The target is a bacterial DUF3010 domain-containing protein.

Target sequence: MNICGIELKANQTILAVQIDGEYKDLKTKKITLEDDEKQESIRSYCNDLLVFLTQNDIEQVYIKKRAKKGNFAGGAVTFKMESLIQLNPKCTVDLVSAQAMGSFERKNSIEYPEALNKYQEQAYLTILTSK

Starting minibinder: MDKNAKSAMSVFLASYKRSAAKLKELKKSGLSKGEKEERKERILKSFLGSAIVGIIRIFQNLKDPKERDRQIREILSKARKIVKLASQ

A model of the two together, with the target as the first chain:
């Protein structure tokens, strides 16, 4: 099963892919929404996302859920990206609570693949949490 | 460097080839009838999603109506072939 974990930060969609239980070290690790107030930019982001999902035969996406309010609330652009990902016609998308991810991390000894960049670890953790 | 408008069709055709190969391998596999049906459904769902992606990208990026229509007809032709292959 081809699974993509996602963390949304600022204007970037951070990606980590697992194929049949193993991390796949792809060249594309981020997709950027350059200007969320321009239709052309949003369409370009969606195009890059859909190409990524199709080229890698992704079946399931997990996105780290962010708070909507408070000091640690996600930025407005991240919620625009979240909606655009959820709208894709190719694969199922589920949100993973930061609480569930934290609980999994506390209960398990996790050794991340060496090829996985540190900035991808939260994206990958969404997959591990959702087993 | 400018992205080629043909990129939508090439991405779709690669997905078509992979899906067709998976269905052919599944037919030859020693899996149970139930397992074959489950995997067949997954392959079909994934491929039809890729076809929808291809159509969306063609409409968003390809401005020549005649070439757009030709490419969409090709996507539909390949979709018919995958459905037929899955029914065998």
């Amino acid at each position: 099963m081809n699974i993509c974990g996602i963390e949304l930060k600022a204007n970037q969609t951070i990606l980590a892919v697992q194929i049949d239980g193993e991390y796949k070290d792809l060249k594309t690790k981020k997709i950027t929404l350059e200007d969320d107030e321009k239709q052309e930019s949003i369409r370009s982001y969606c195009n890059d996302l859909l190409v990524f999902l199709t080229q890698n035969d992704i079946e399931q996406v997990y996105i780290k859920k962010r708070a909507k309010k408070g000091n640690f609330a996600g930025g407005a652009v991240t919620f625009k990206m979240e909606s655009l990902i959820q709208l894709n016609p190719k694969c199922t998308v589920d949100l993973v609570s930061a609480q569930a991810m934290g609980s999994f991390e506390r209960k398990n000894s996790i050794e991340y693949p060496e090829a996985l960049n540190k900035y991808q670890e939260q994206a990958y953790l969404t997959i591990l949490t959702s087993k | 460097m400018d992205k080629n408008a043909k990129s939508a069709m090439s991405v779709f055709l690669a997905s078509y080839k992979r899906s067709a190969a998976k269905l052919k391998e599944l037919k030859k596999s020693g899996l149970s009838k139930g397992e074959k049906e489950e995997r067949k459904e997954r392959i079909l769902k994934s491929f039809l999603g890729s076809a929808i992606v291809g159509i969306i990208r063609i409409f968003q990026n390809l401005k020549d109506p005649k070439e757009r229509d030709r490419q969409i007809r090709e996507i539909l032709s390949k979709a018919r072939k995958i459905v037929k292959l899955a029914s065998q």

All structures and binding outcomes here are computational predictions, and none has been measured.

The starting design, the first incumbent, has no reliable pose on the target. Could Y16V, in its first helix, boost predicted affinity?

Result: No, it likely reduces binding. The mutant has no reliable pose either, so contacts cannot explain the loss.

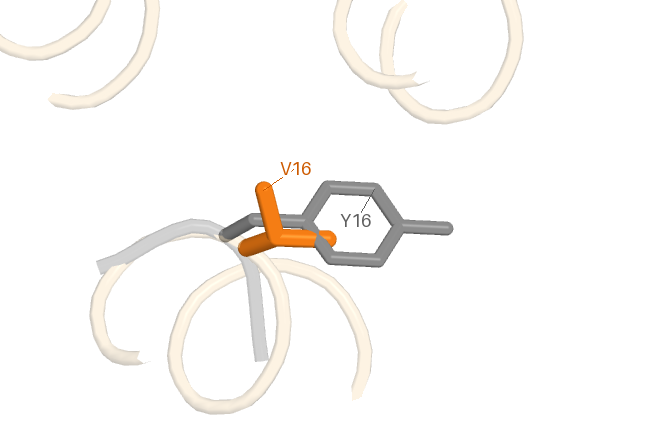
Y16V, with no target residue near enough to draw; in the close-ups, old side chains are gray, new ones orange and target residues blue. Only one of the repeated predictions is pictured each time, with dashes for its possible hydrogen bonds; the description keeps to bonds found in a majority of the models.

Binder N4, also in the first helix, has no assignable contacts. Is the N4Y mutant predicted to be better, worse or tied?

Result: Worse. There is still no dependable pose from which to read a cause.

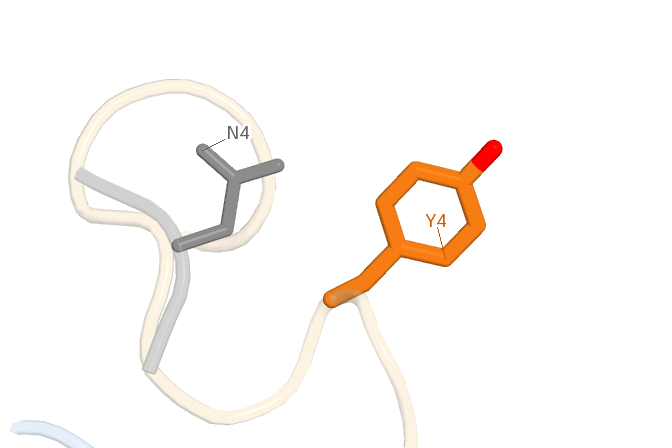
N4Y, with the old binder laid onto the new pose and no target residue in range.

Binder I52, in the second helix, likewise has no assignable contacts. Does I52R do anything to predicted binding?

Result: Yes, it strengthens it greatly, and the mutant becomes the incumbent. A credible pose emerges, with R52 hydrogen-bonding to the backbone of target P89. Arginine can donate that bond where isoleucine's side chain cannot, which may help anchor the helix.

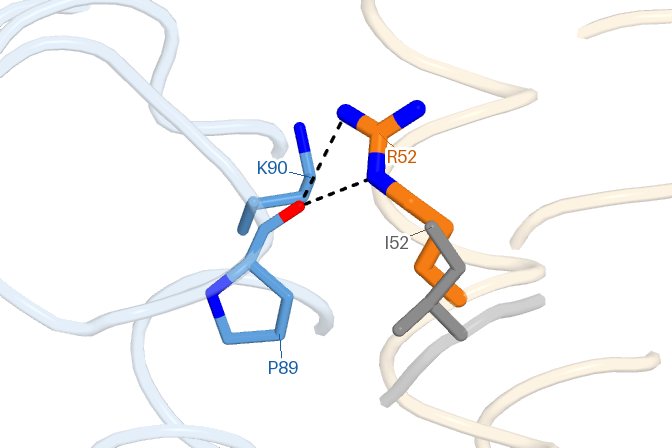
I52R with target P89 and K90.

In the second helix, binder S50 grazes target T54 and K90, while binder R57 hydrogen-bonds to target N47 and rests on L50. What is the predicted impact of S50D with R57M?

Result: Binding strength is about unchanged, and the incumbent stays. D50 gains a salt bridge to target K90 and a hydrogen bond to T54, but sits near the like-charged D57. M57 packs against target L50 and V51, while binder R18 loses its salt bridge to target D57. Gains and losses may cancel.

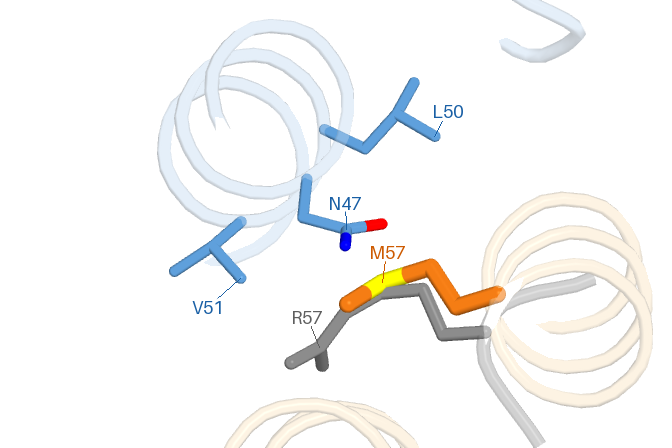
R57M with target N47, L50 and V51.

Binder R18, in the first helix, hydrogen-bonds to the backbone of target T54 and Q55 and forms a salt bridge with D57. Binder S46, in the second, hydrogen-bonds to target K90. Does R18N with S46E disrupt the predicted association?

Result: Yes, severely, and no reliable pose remains. Asparagine lacks arginine's reach and charge, and glutamate may not fit where serine did, but their effects cannot be separated.

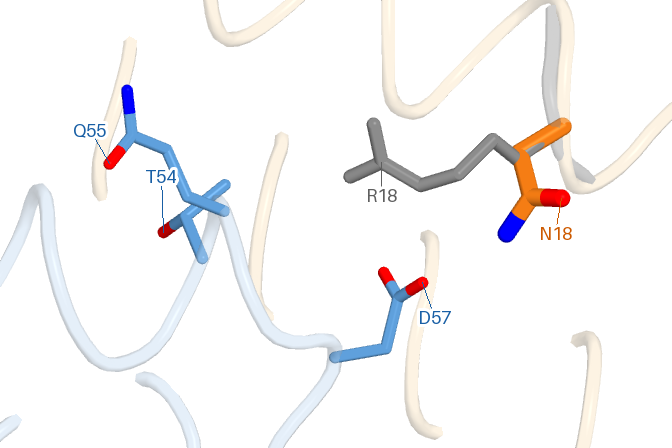
R18N laid onto the earlier pose, with target T54, Q55 and D57.

Binder S15 brushes target T54 and D57, one turn from R18 and its backbone bonds and salt bridge. Is the S15A and R18K mutant predicted to outperform the incumbent?

Result: No, it underperforms. A15 only brushes target T54, and K18 keeps the bond to Q55 but loses the T54 bond and the salt bridge. Positive charge alone may not substitute for arginine's several hydrogen-bond donors, though the replacements are tested together.

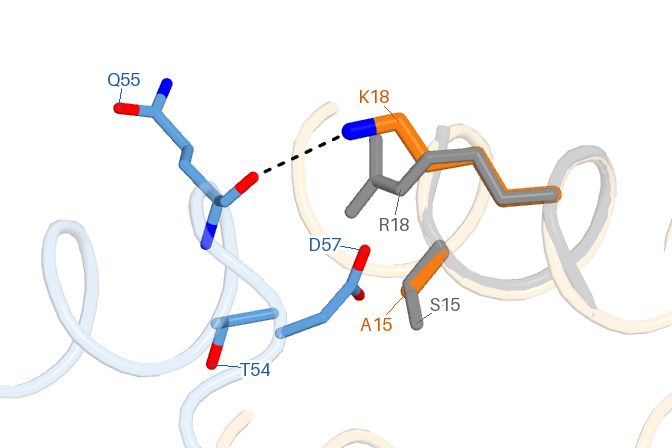
R18K and S15A with target T54, Q55 and D57.

Binder R57 bonds to target N47 and lies against L50. Could R57N boost predicted affinity?

Result: No, binding likely stays level, and the incumbent stands. N57 only skims target N47, L50 and V51. New contacts may compensate: binder V11 with target Q55, binder S50 with K90, and binder R52 packing on P89.

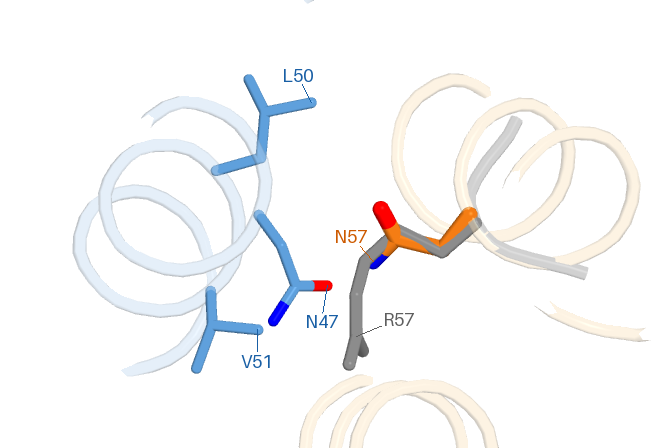
R57N with target N47, L50 and V51.

Binder V11, in the first helix, packs against target T54, and binder K45, in the second, grazes target T92. Is the prediction for V11P with K45L better, worse or a tie?

Result: Far worse, with no dependable pose. Proline tends to break helices and is a plausible cause, but K45L may contribute.

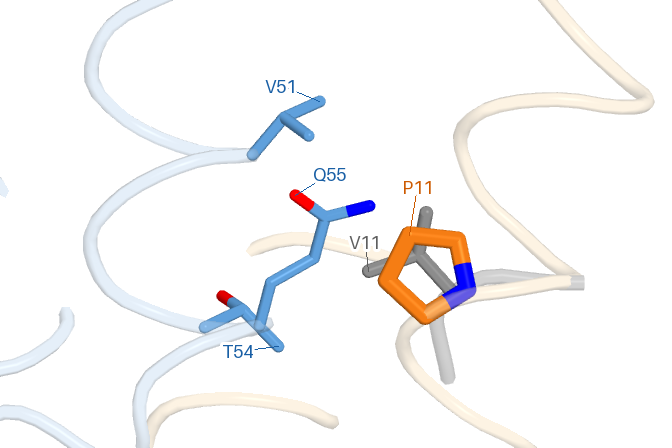
V11P laid onto the earlier pose, with target V51, T54 and Q55.

In the incumbent, which carries I52R, binder N4 makes no lasting target contact. Does N4Y do anything to predicted binding here?

Result: Yes, it strengthens it, and the replacement is carried forward. Y4 packs against target N47, apparently spanning a gap that asparagine cannot. The same replacement hurt the starting design, so its value probably depends on an established pose.

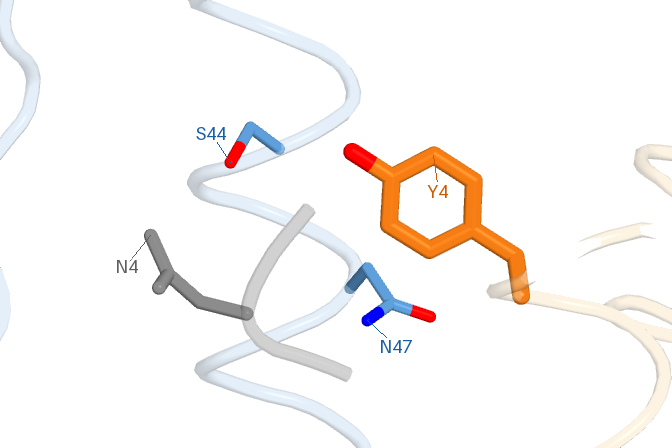
N4Y, with the old binder laid onto the new pose beside target S44 and N47.

Binder R18 now rests on target Q55, in addition to its two backbone bonds and its salt bridge to D57. What is the predicted impact of R18M?

Result: Binding strength decreases sharply. M18 only grazes target Q55 and D57. Methionine is long, but its uncharged side chain donates no hydrogen bonds, so this site appears to need arginine's polar tip.

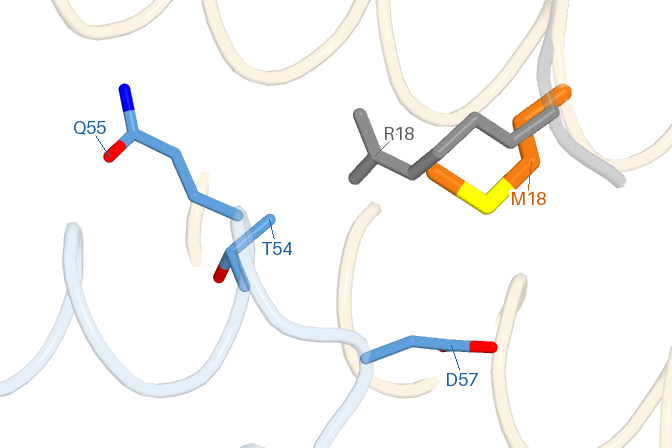
R18M with target T54, Q55 and D57.

Binder R57 still contacts target N47 and L50. Does R57A disrupt the predicted association?

Result: Yes, badly. A57 makes no lasting contact. Binder K22 also loses its salt bridge to target D57, binder V53 its packing on K90, and binder R18 its bond to Q55. Since asparagine was tolerated, the position seems to need some reach more than a charge.

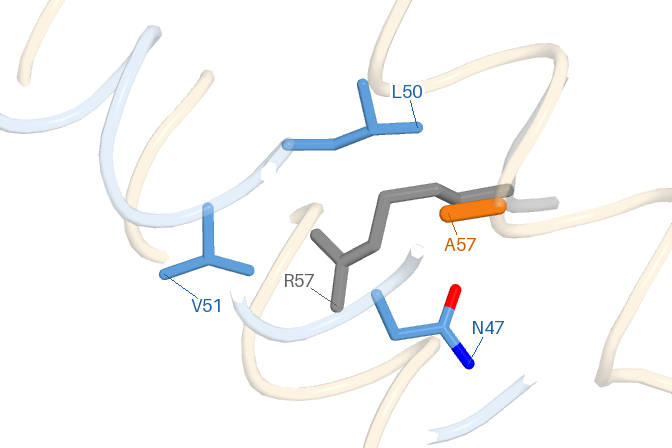
R57A with target N47, L50 and V51.

Binder S15 lightly touches target T54 and D57. Binder R42, in the second helix, packs against target M1 and forms a salt bridge with E59. Is S15Q with R42L predicted to outperform the incumbent?

Result: No, it falls far short. The binder adopts another pose, with L42 against target F72 and Q15 making no steady contact. Losing the salt bridge may release the original pose, although glutamine's bulk could also matter.

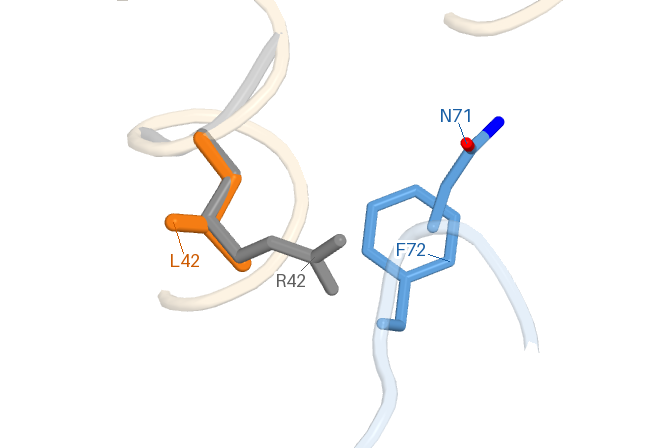
R42L, with the old binder laid onto the new pose beside target N71 and F72.

Binder G49, in the second helix, just touches target P89 and K90. Could G49R boost predicted affinity?

Result: No, it likely reduces binding greatly. The pose changes, and R49 finds no stable partner. Glycine probably allows a close approach that a long, charged side chain disturbs.

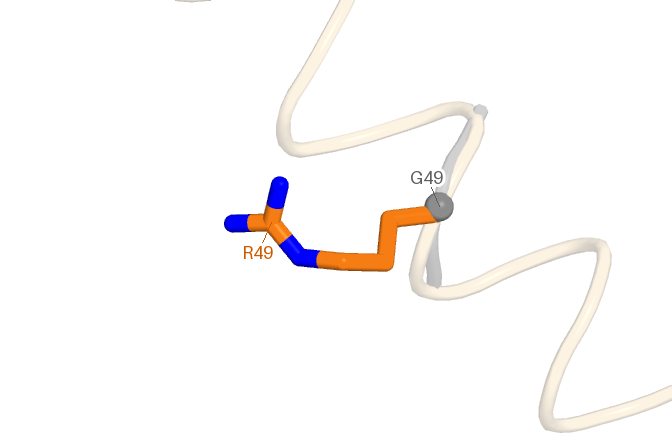
G49R, with the old binder laid onto the new pose and no target residue in range.

Binder R52 bonds to the backbone of target P89, and binder I56, a turn along, packs against the same proline. Is R52T with I56V predicted to be better, worse or tied?

Result: Far worse, and the pose becomes unreliable. Both side chains shrink. Threonine probably cannot reach the backbone, which fits the earlier gain from I52R, but valine's share is unknown.

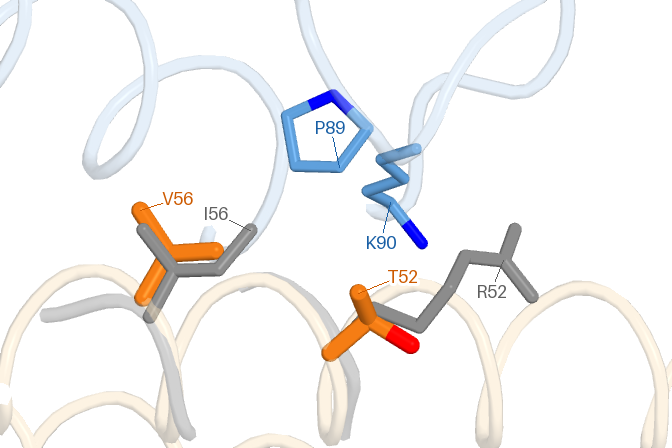
R52T and I56V with target P89 and K90.

Binder R42 engages target M1 and E59, while binder V53, in the same helix, nestles against target L50, P89 and K90. Does R42A with V53I do anything to predicted binding?

Result: Yes, it weakens it greatly, leaving no credible pose. Alanine cannot form the salt bridge, and isoleucine may crowd a snug site. Either could be responsible.

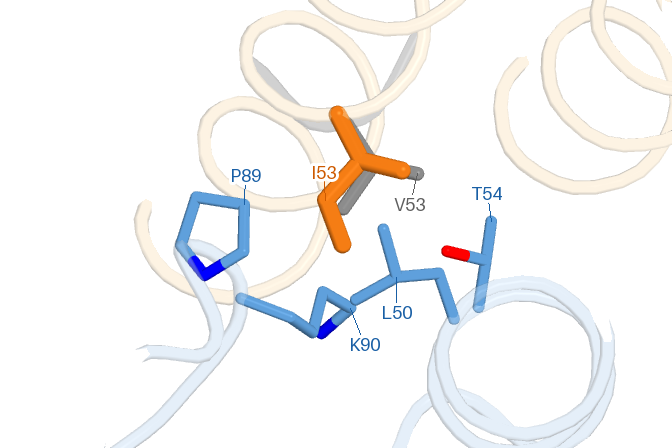
V53I laid onto the earlier pose, with target L50, T54, P89 and K90.

Binder R42 lies on target M1 and pairs with E59. What is the predicted impact of R42Y alone?

Result: Binding strength decreases steeply. The binder shifts to a different pose, with Y42 against target N71 and F72. Every uncharged replacement here accompanies a changed or lost pose, suggesting that the salt bridge helps position the binder.

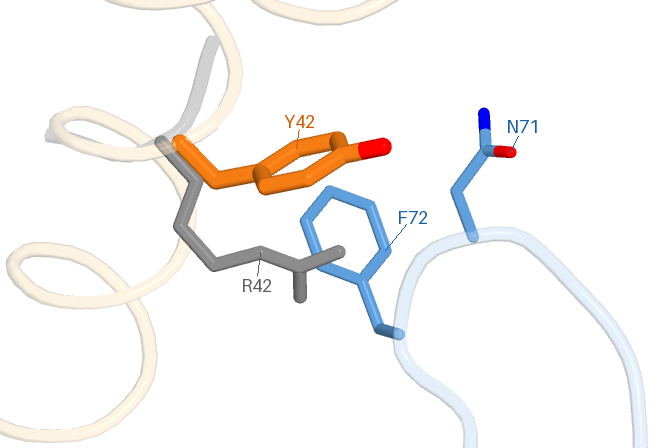
R42Y, with the old binder laid onto the new pose beside target N71 and F72.

Binder I56 rests on target P89, and binder K63, in a loop, has no lasting target contact. Does I56L with K63P disrupt the predicted association?

Result: No, association is promoted, and both replacements join the incumbent. L56 still packs against target P89, and P63 makes no steady contact, so contacts do not explain the gain. Leucine may suit the helix better, or proline may stiffen the loop.

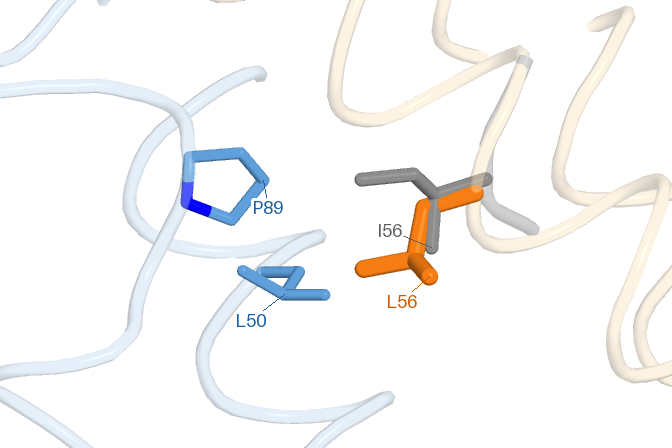
I56L with target L50 and P89.

Binder S15 grazes target T54 and D57, and binder R57 bonds to target N47 and leans on L50. Is S15A with R57M predicted to outperform the incumbent?

Result: Yes, it does, and both are kept. A15 touches as lightly as serine did, while M57 packs across target N47, L50 and V51. Binder Y4 gains a hydrogen bond to target D48, and binder S50 one to K90. Methionine plausibly suits this largely nonpolar patch, but neither replacement is tested alone. Their earlier partners, R18K and S50D, may have masked a benefit.

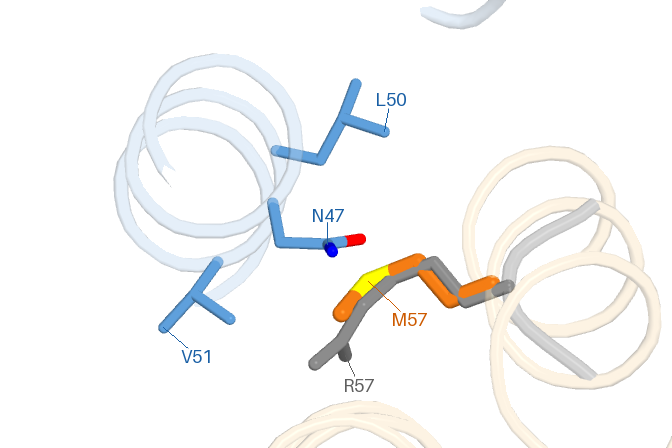
R57M with target N47, L50 and V51.

In this incumbent, binder G49 still brushes target P89 and K90. Could G49R boost predicted affinity here?

Result: No, it likely causes a large loss. R49 packs against target K90 and bonds to its backbone, but binder S46 loses a hydrogen bond to K90 and binder R42 comes off target M1. The added bulk seems to cost more than the new contacts supply.

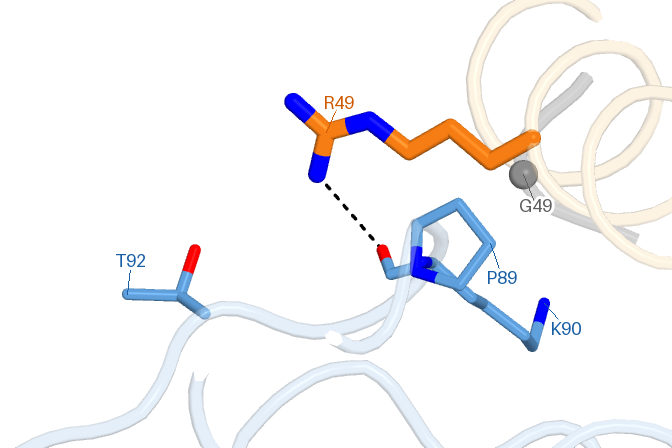
G49R with target P89, K90 and T92.

The best design carries N4Y, S15A, I52R, I56L, R57M and K63P. It has a confidently modelled interface and is predicted to bind far better than the start.

Final sequence: MDKYAKSAMSVFLAAYKRSAAKLKELKKSGLSKGEKEERKERILKSFLGSARVGILMIFQNLPDPKERDRQIREILSKARKIVKLASQ

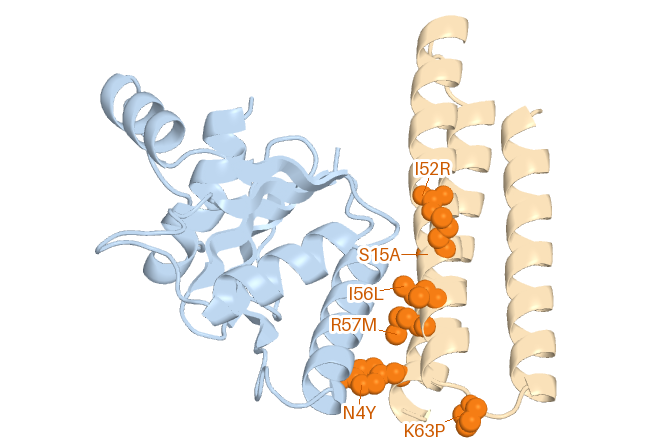
The final complex, with the target pale blue, the binder pale orange and side chains that differ from the start as orange spheres.

For this target, the predictions favor arginine at three binder positions: 52 for the backbone of target P89, 18 for D57 and the backbone of T54 and Q55, and 42 for E59 and M1. Binder K22 adds a second salt bridge to target D57, and the small, polar S46 and S50 hydrogen-bond to target K90.

Between these anchors, the predictions favor nonpolar packing: binder V53 and L56 around target P89, binder M57 over L50 and V51, and binder V11 against T54 and Q55. Once the pose is established, tyrosine at binder position 4 extends the interface to target S44, N47 and D48.

The predictions disfavor replacing the anchoring arginines, even in a mutant with lysine at 18, as well as trimming position 57 to alanine or putting arginine in place of G49. Proline within the first helix is also suspect, though it is tested only in combination.